Target, a YkgJ family cysteine cluster protein from Thermoprotei: MFENIYCLRCNKCCRDTEMILLLSDIDRITDKGFRDFYELKNGFYVLSNINGKCVFLDPTGRCIIYEDRPLGCRVYPLILDEDNGAMLDKYCPLSDFFVTLKHDLRRGCELLVQFMDELSRDYGYSVDINKLKATCEKLINK

Starting minibinder: GLPPVEFTETIKGKDITFEASDEEEYMIAHLLANTAKAGWSDEKVDRNLEALQFSKEERAEIIRQYRALKEEVNQ

In silico complex, binder last:
């Protein structure tokens, strides 16, 4: 899901998604003419599903807004875990492979910091940025 | 059509040139190059290909390519 070629056969993360949308994501995607793609859940705007699939997942298994994806979708499978800090989500079948792509991981960590910074401003979500950066460096150097 | 895409990767000090004629071949070539750089076993590559929903027949062919790549690196 980092701007990479490895997801051609896989759309697992686009099924029953719980992707939180930044206000900037909503504005960008709305400006492209899309409507009715998010819901309010527990104080967060989240990407909608239809019949267990992301609203933007087409019948061929591709994202119809790939170039304008929410920032969280661009960063996934890199996540901030409350207990472990920055890590690759084991739900993604490529998590072990992506850990080998150190350049992409470094870029992903930069985007994750941006995502968490915007999330804090949009929703008041508190994030220990120093822990995030430290665990990112540990992941990249692992 | 368009000519095949070529790229070169250095694996354990040896330059290996890959050719790909479509998106899937390109993905497979990069996957094999990076797993070879990381020292993955055939079994680990196969398990990741299975998780990507490649069929048993497809995985057998890709693993044959992986073995050939490792032999070329060791020349």
């Amino acid at each position: 899901m980092f701007e990479n070629i490895y997801c051609l056969r896989c759309n697992k993360c686009c099924r029953d998604t719980e992707m939180i949308l930044l206000l900037s994501d909503i504005d960008r995607i709305t400006d492209k003419g899309f409507r009715d793609f998010y819901e309010l859940k527990n104080g967060f705007y989240v990407l909608s599903n239809i019949n267990g699939k992301c609203v933007f997942l087409d019948p061929t298994g591709r994202c119809i807004i790939y170039e304008d994806r929410p920032l969280g979708c661009r960063v996934y499978p890199l996540i901030l875990d409350e207990d472990n800090g920055a890590m690759l989500d084991k739900y993604c079948p490529l998590s072990d492979f992506f850990v080998t792509l150190k350049h992409d991981l470094r870029r992903g960590c930069e985007l994750l910091v941006q995502f968490m910074d915007e999330l804090s401003r949009d929703y008041g979500y508190s994030v220990d940025i120093n822990k995030l950066k430290a665990t990112c460096e540990k992941l990249i150097n692992k | 059509g368009l000519p095949p895409v070529e790229f070169t990767e250095t694996i354990k000090g040896k330059d290996i040139t890959f050719e790909a004629s479509d998106e899937e071949e390109y993905m497979i070539a990069h996957l094999l190059a990076n797993t070879a750089k990381a020292g993955w076993s055939d079994e680990k590559v196969d398990r990741n290909l299975e998780a990507l929903q490649f069929s048993k027949e497809e995985r057998a062919e890709i693993i044959r390519q992986y073995r050939a790549l490792k032999e070329e690196v060791n020349q």

The target's site combines loop residues I5, Y6, L8, R9, C10, P93, L94 and L101 with helical D96, F97 and T100. All structures, and all verdicts on whether a mutation strengthens, weakens or maintains binding, are computed rather than measured. Each variant mutates the baseline, the best binder so far.

## Variant 1

Q: Binder L52, in helix 2, rests against target L94. What does L52N do?

A: It ranks far lower, with no reliable placement on the target. A polar amide probably suits this hydrophobic contact poorly.

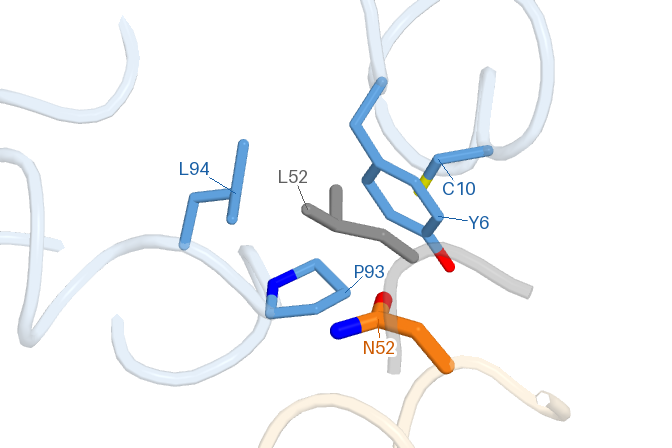
L52N (old side chain gray, new orange) with target Y6, C10, P93 and L94 (blue). Here and below, any dashes link polar atoms that lie close in one sampled model; a bond that most other predictions lack is treated as absent in the text.

## Variant 2

Q: In helix 1, binder L31 meets target F97. How does L31E fare?

A: The modelled interface deteriorates sharply, leaving no trustworthy pose. Burying a charge against an aromatic ring is the likely cost.

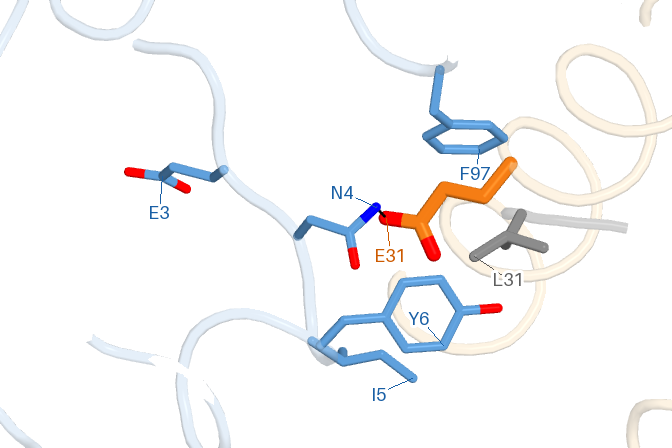
L31E with target I5, Y6 and F97.

## Variant 3

Q: Binder loop residue Q53 hydrogen-bonds to target R9 through its backbone. What follows from Q53S?

A: The ranking hardly moves. Serine only grazes R9, suggesting that glutamine is dispensable here.

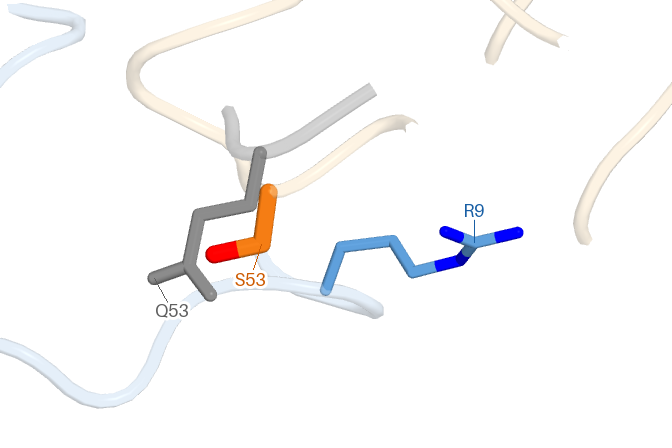
Q53S with target R9.

## Variant 4

Q: From a loop, binder W40 covers target D96, F97 and T100. What about W40P?

A: It comes out far behind in the prediction and cannot be placed confidently. Proline presumably sacrifices the broad contact and constrains the loop.

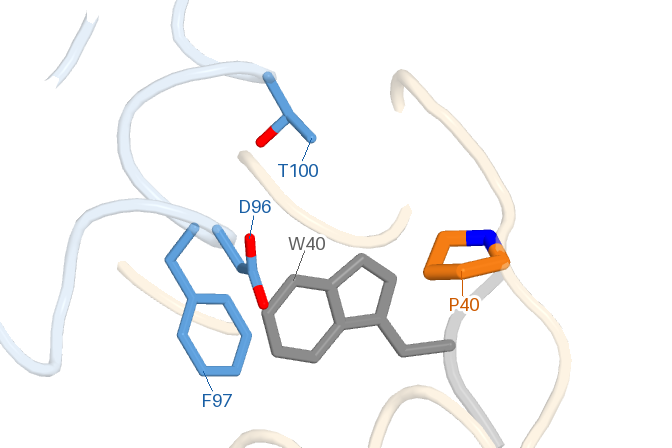
W40P with target D96, F97 and T100.

## Variant 5

Q: Binder M27, in helix 1, lies against target I5 and Y6. How does M27Y compare?

A: It ranks much lower, without a dependable pose. A rigid ring may not fit where flexible methionine does.

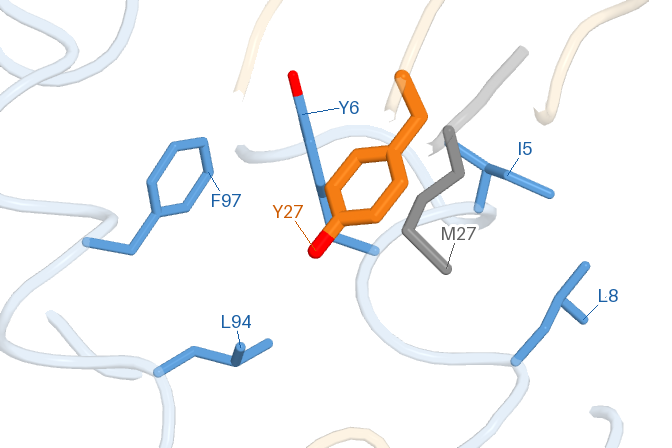
M27Y with target I5, Y6 and L8.

## Variant 6

Q: Binder H30, in helix 1, touches target I5 and Y6, and binder L52 meets target L94. What do H30I and L52F do together?

A: The modelled interface deteriorates. Phenylalanine reaches target Y6, L94 and F97, but isoleucine only brushes the target, and binder N34 and A38 lose contacts. The binder may shift, though neither mutation can be blamed alone.

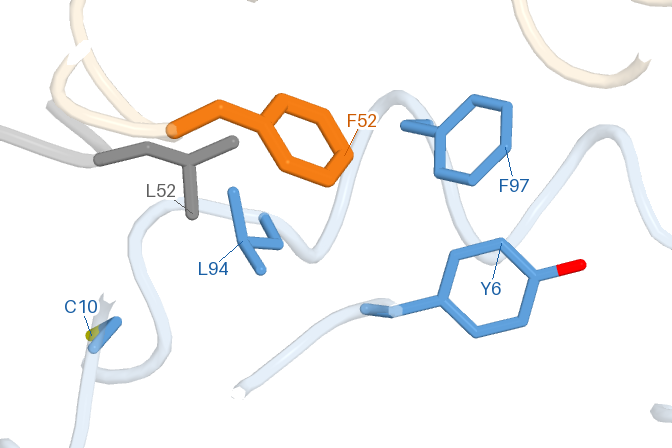
L52F with target Y6, L94 and F97.

## Variant 7

Q: Binder T35, in helix 1, contacts target F97. Where does T35F rank?

A: Lower. The ring still meets F97, but binder W40 loses target T100, so the added bulk may disturb neighbouring packing.

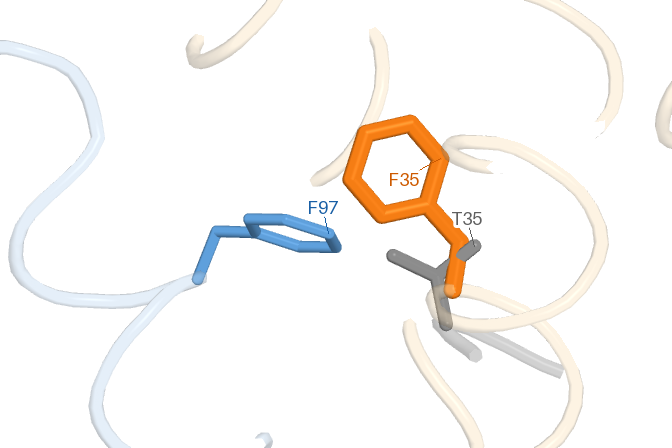
T35F with target F97.

## Variant 8

Q: Binder N48, in helix 2, skims target P93, L94 and F97, while binder loop residue F54 leans on target R9. What happens with N48E plus F54W?

A: The pair falls far behind in the prediction, with no reliable pose. Repulsion from target D96 or crowding by tryptophan could be responsible.

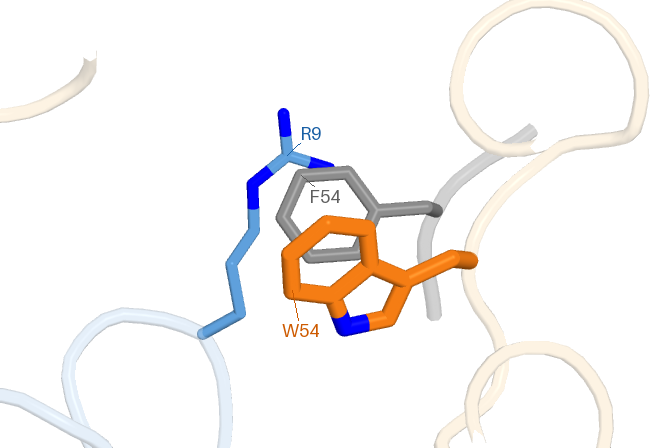
F54W, laid onto the earlier design's pose, with target R9.

## Variant 9

Q: Binder Q53 has its backbone hydrogen bond to target R9. What does Q53N change?

A: The variant ranks about level. Asparagine keeps that bond and adds another to the backbone of R9, apparently worth little.

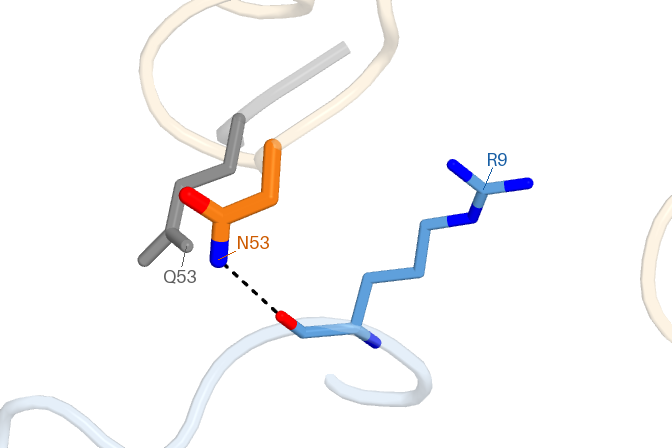
Q53N with target R9.

## Variant 10

Q: Binder F54 lies against target R9. How does F54L fare?

A: The prediction is essentially a tie. Leucine scarcely reaches R9, and binder E58 loses its salt bridge there. New hydrogen bonds from binder H30 and the M27 backbone to target Y6 may compensate.

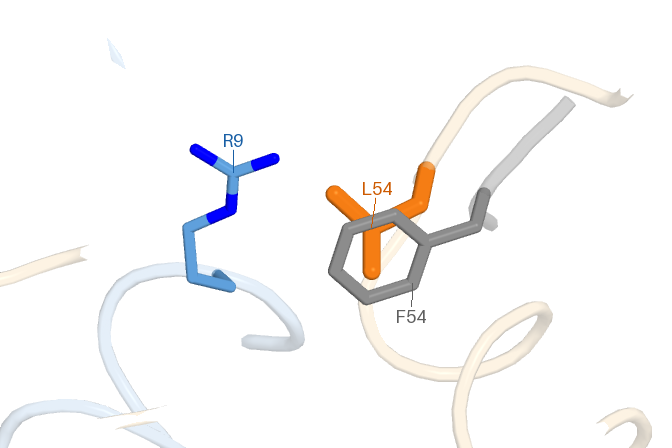
F54L with target R9.

## Variant 11

Q: Binder E24, in helix 1, forms a salt bridge with target R9. What does E24Q do?

A: The ranking holds steady. Glutamine hydrogen-bonds to R9, although the bridge from binder E58 also disappears. A neutral polar partner seems sufficient.

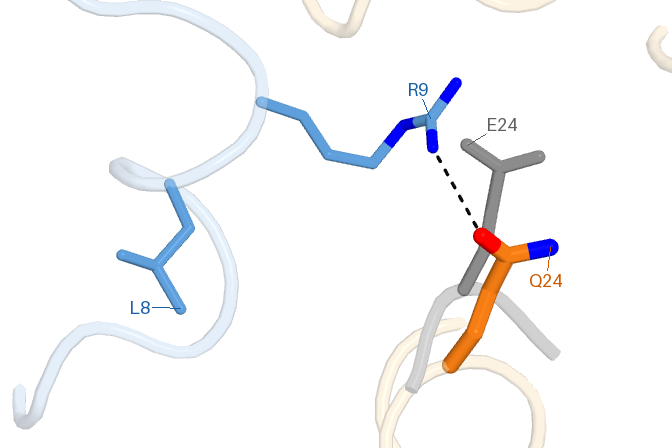
E24Q with target L8 and R9.

## Variant 12

Q: Binder E23, in helix 1, pairs with target R62, and binder A51, in helix 2, grazes target P93. What about E23M with A51G?

A: Together they rank much like the baseline. Methionine brushes target I5 and L8, and glycine still grazes P93. The lost salt bridge appears unimportant.

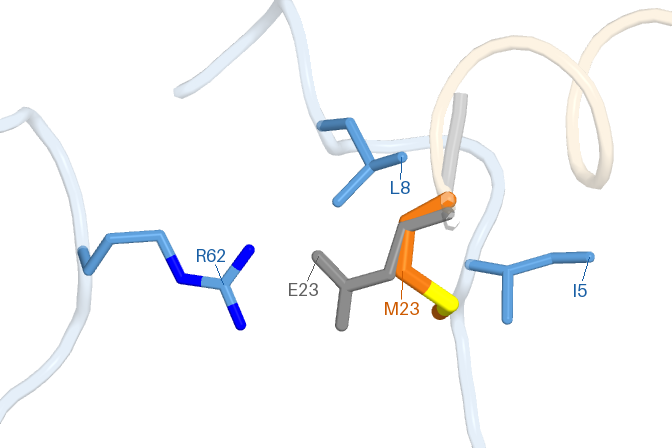
E23M with target I5, L8 and R62.

## Variant 13

Q: Binder L31 sits against target F97. How does L31Y compare?

A: The modelled interface improves, and L31Y joins the baseline. Tyrosine keeps F97 and also reaches target Y6. Unlike glutamate, it offers a ring that plausibly links these two aromatic parts of the site.

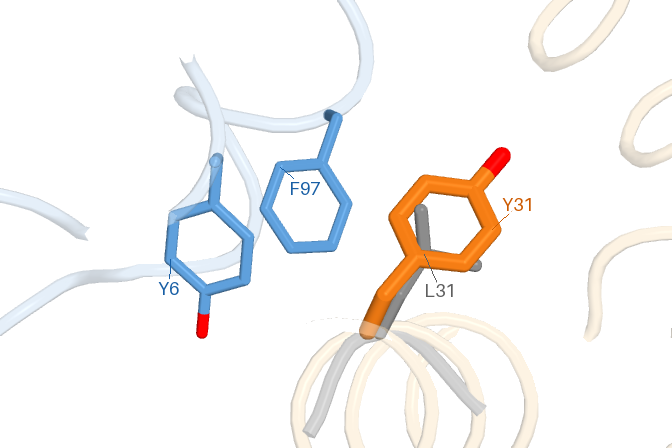
L31Y with target Y6 and F97.

## Variant 14

Q: Binder E24 pairs with target R9. What follows from E24G?

A: It ranks lower. Glycine makes no lasting contact, and binder Y31 loses target Y6. Since glutamine is tolerated, the likely cause is a missing polar partner or a loosened helix, rather than lost charge.

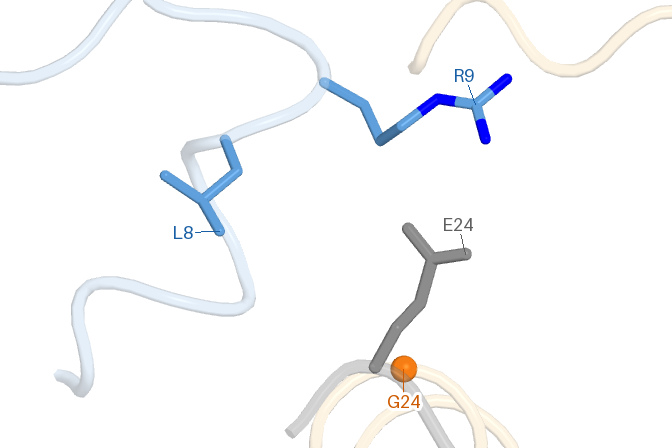
E24G with target L8 and R9.

## Variant 15

Q: In this baseline, binder W40 touches target D96 and F97, and binder N48 hydrogen-bonds to the backbone of target P93. What do W40F and N48H do?

A: They come out far ahead in the prediction, and both enter the baseline. Phenylalanine covers target D96, F97 and T100. Histidine nestles against target L94 and F97 and hydrogen-bonds to D96, which gains a salt bridge from binder K44. The two compact rings may fit well together, but their separate contributions are unknown.

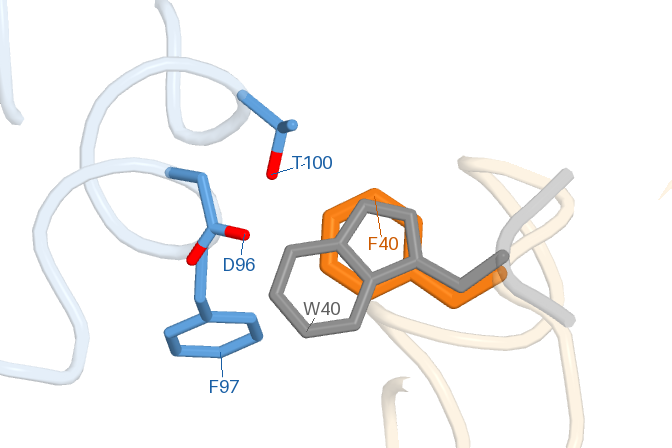
W40F with target D96, F97 and T100.

## Variant 16

Q: Binder E23 now touches target L8, while binder H48 engages target L94, D96 and F97. How do E23Q and H48W fare?

A: The modelled interface deteriorates greatly. Glutamine retains L8. Tryptophan touches the same residues as histidine but lacks its hydrogen bond, and binder F40 loses target D96 and F97. This suggests crowding by tryptophan, though the mutations are not tested separately.

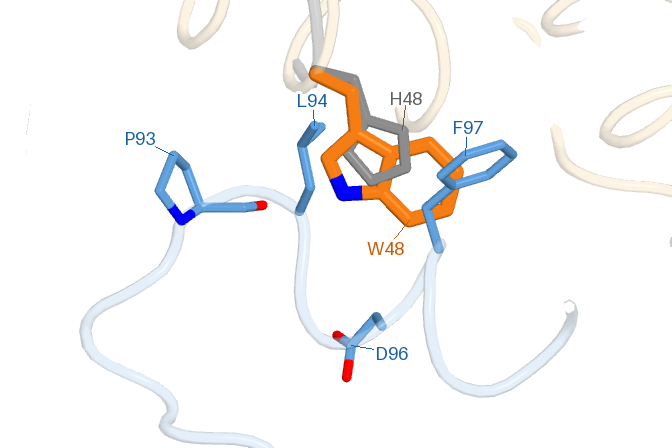
H48W with target L94, D96 and F97.

## Variant 17

Q: Binder E23 and L52 contact target L8 and L94, respectively. Where does E23I with L52G rank?

A: Far lower. Isoleucine has no persistent contact, glycine leaves L94, and binder Y26, H30 and Y31 lose packing against target I5 or Y6. A cavity left by leucine would be consistent with L52N, although E23I may contribute.

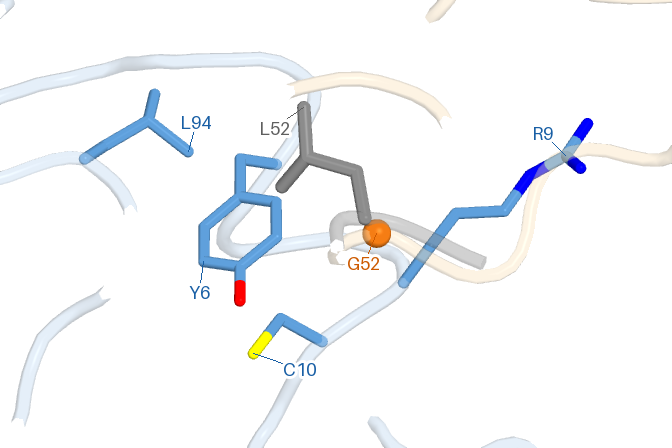
L52G with target Y6, R9, C10 and L94.

## Variant 18

Q: Binder F40 covers target D96, F97 and T100, and binder F54 meets target R9. What happens with F40L plus F54L?

A: This variant comes out far behind in the prediction. Binder L40 keeps only F97, and L54 finds no steady partner. F54L alone is neutral in an earlier baseline, so losing the ring at position 40 is the likelier cause.

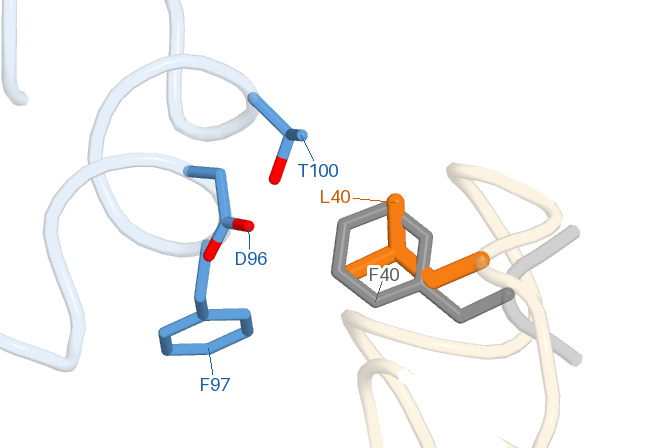
F40L with target D96, F97 and T100.

## What the target wants

The best design carries L31Y, W40F and N48H, and ranks far higher than the start, with a confidently predicted interface: GLPPVEFTETIKGKDITFEASDEEEYMIAHYLANTAKAGFSDEKVDRHLEALQFSKEERAEIIRQYRALKEEVNQ

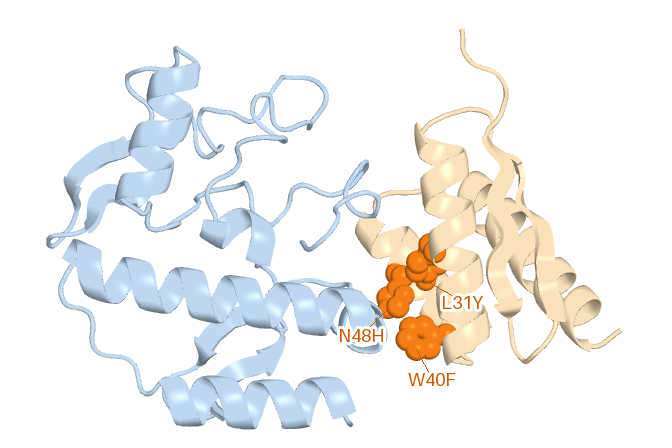
The final complex, with the target pale blue, the binder pale orange and the mutated side chains as orange spheres.

The predictions favor well-fitted rings around target F97. These are tyrosine at binder position 31, reaching to target Y6, and phenylalanine at 40 together with histidine at 48, which hydrogen-bonds to target D96. They also favor keeping binder M27 against target I5, Y6 and L8, binder L52 against target L94, and a polar partner for target R9 at binder position 24, whether charged or neutral. Binder positions 23, 53 and 54 accept some substitutions.

In the binder, the predictions disfavor a negative charge at 31, a small polar residue at 52, proline at 40, glycine at 24 and bulky rings at 27 or 35. Paired mutations also cast doubt on leucine at 40, glutamate or tryptophan at 48, and glycine or phenylalanine at 52.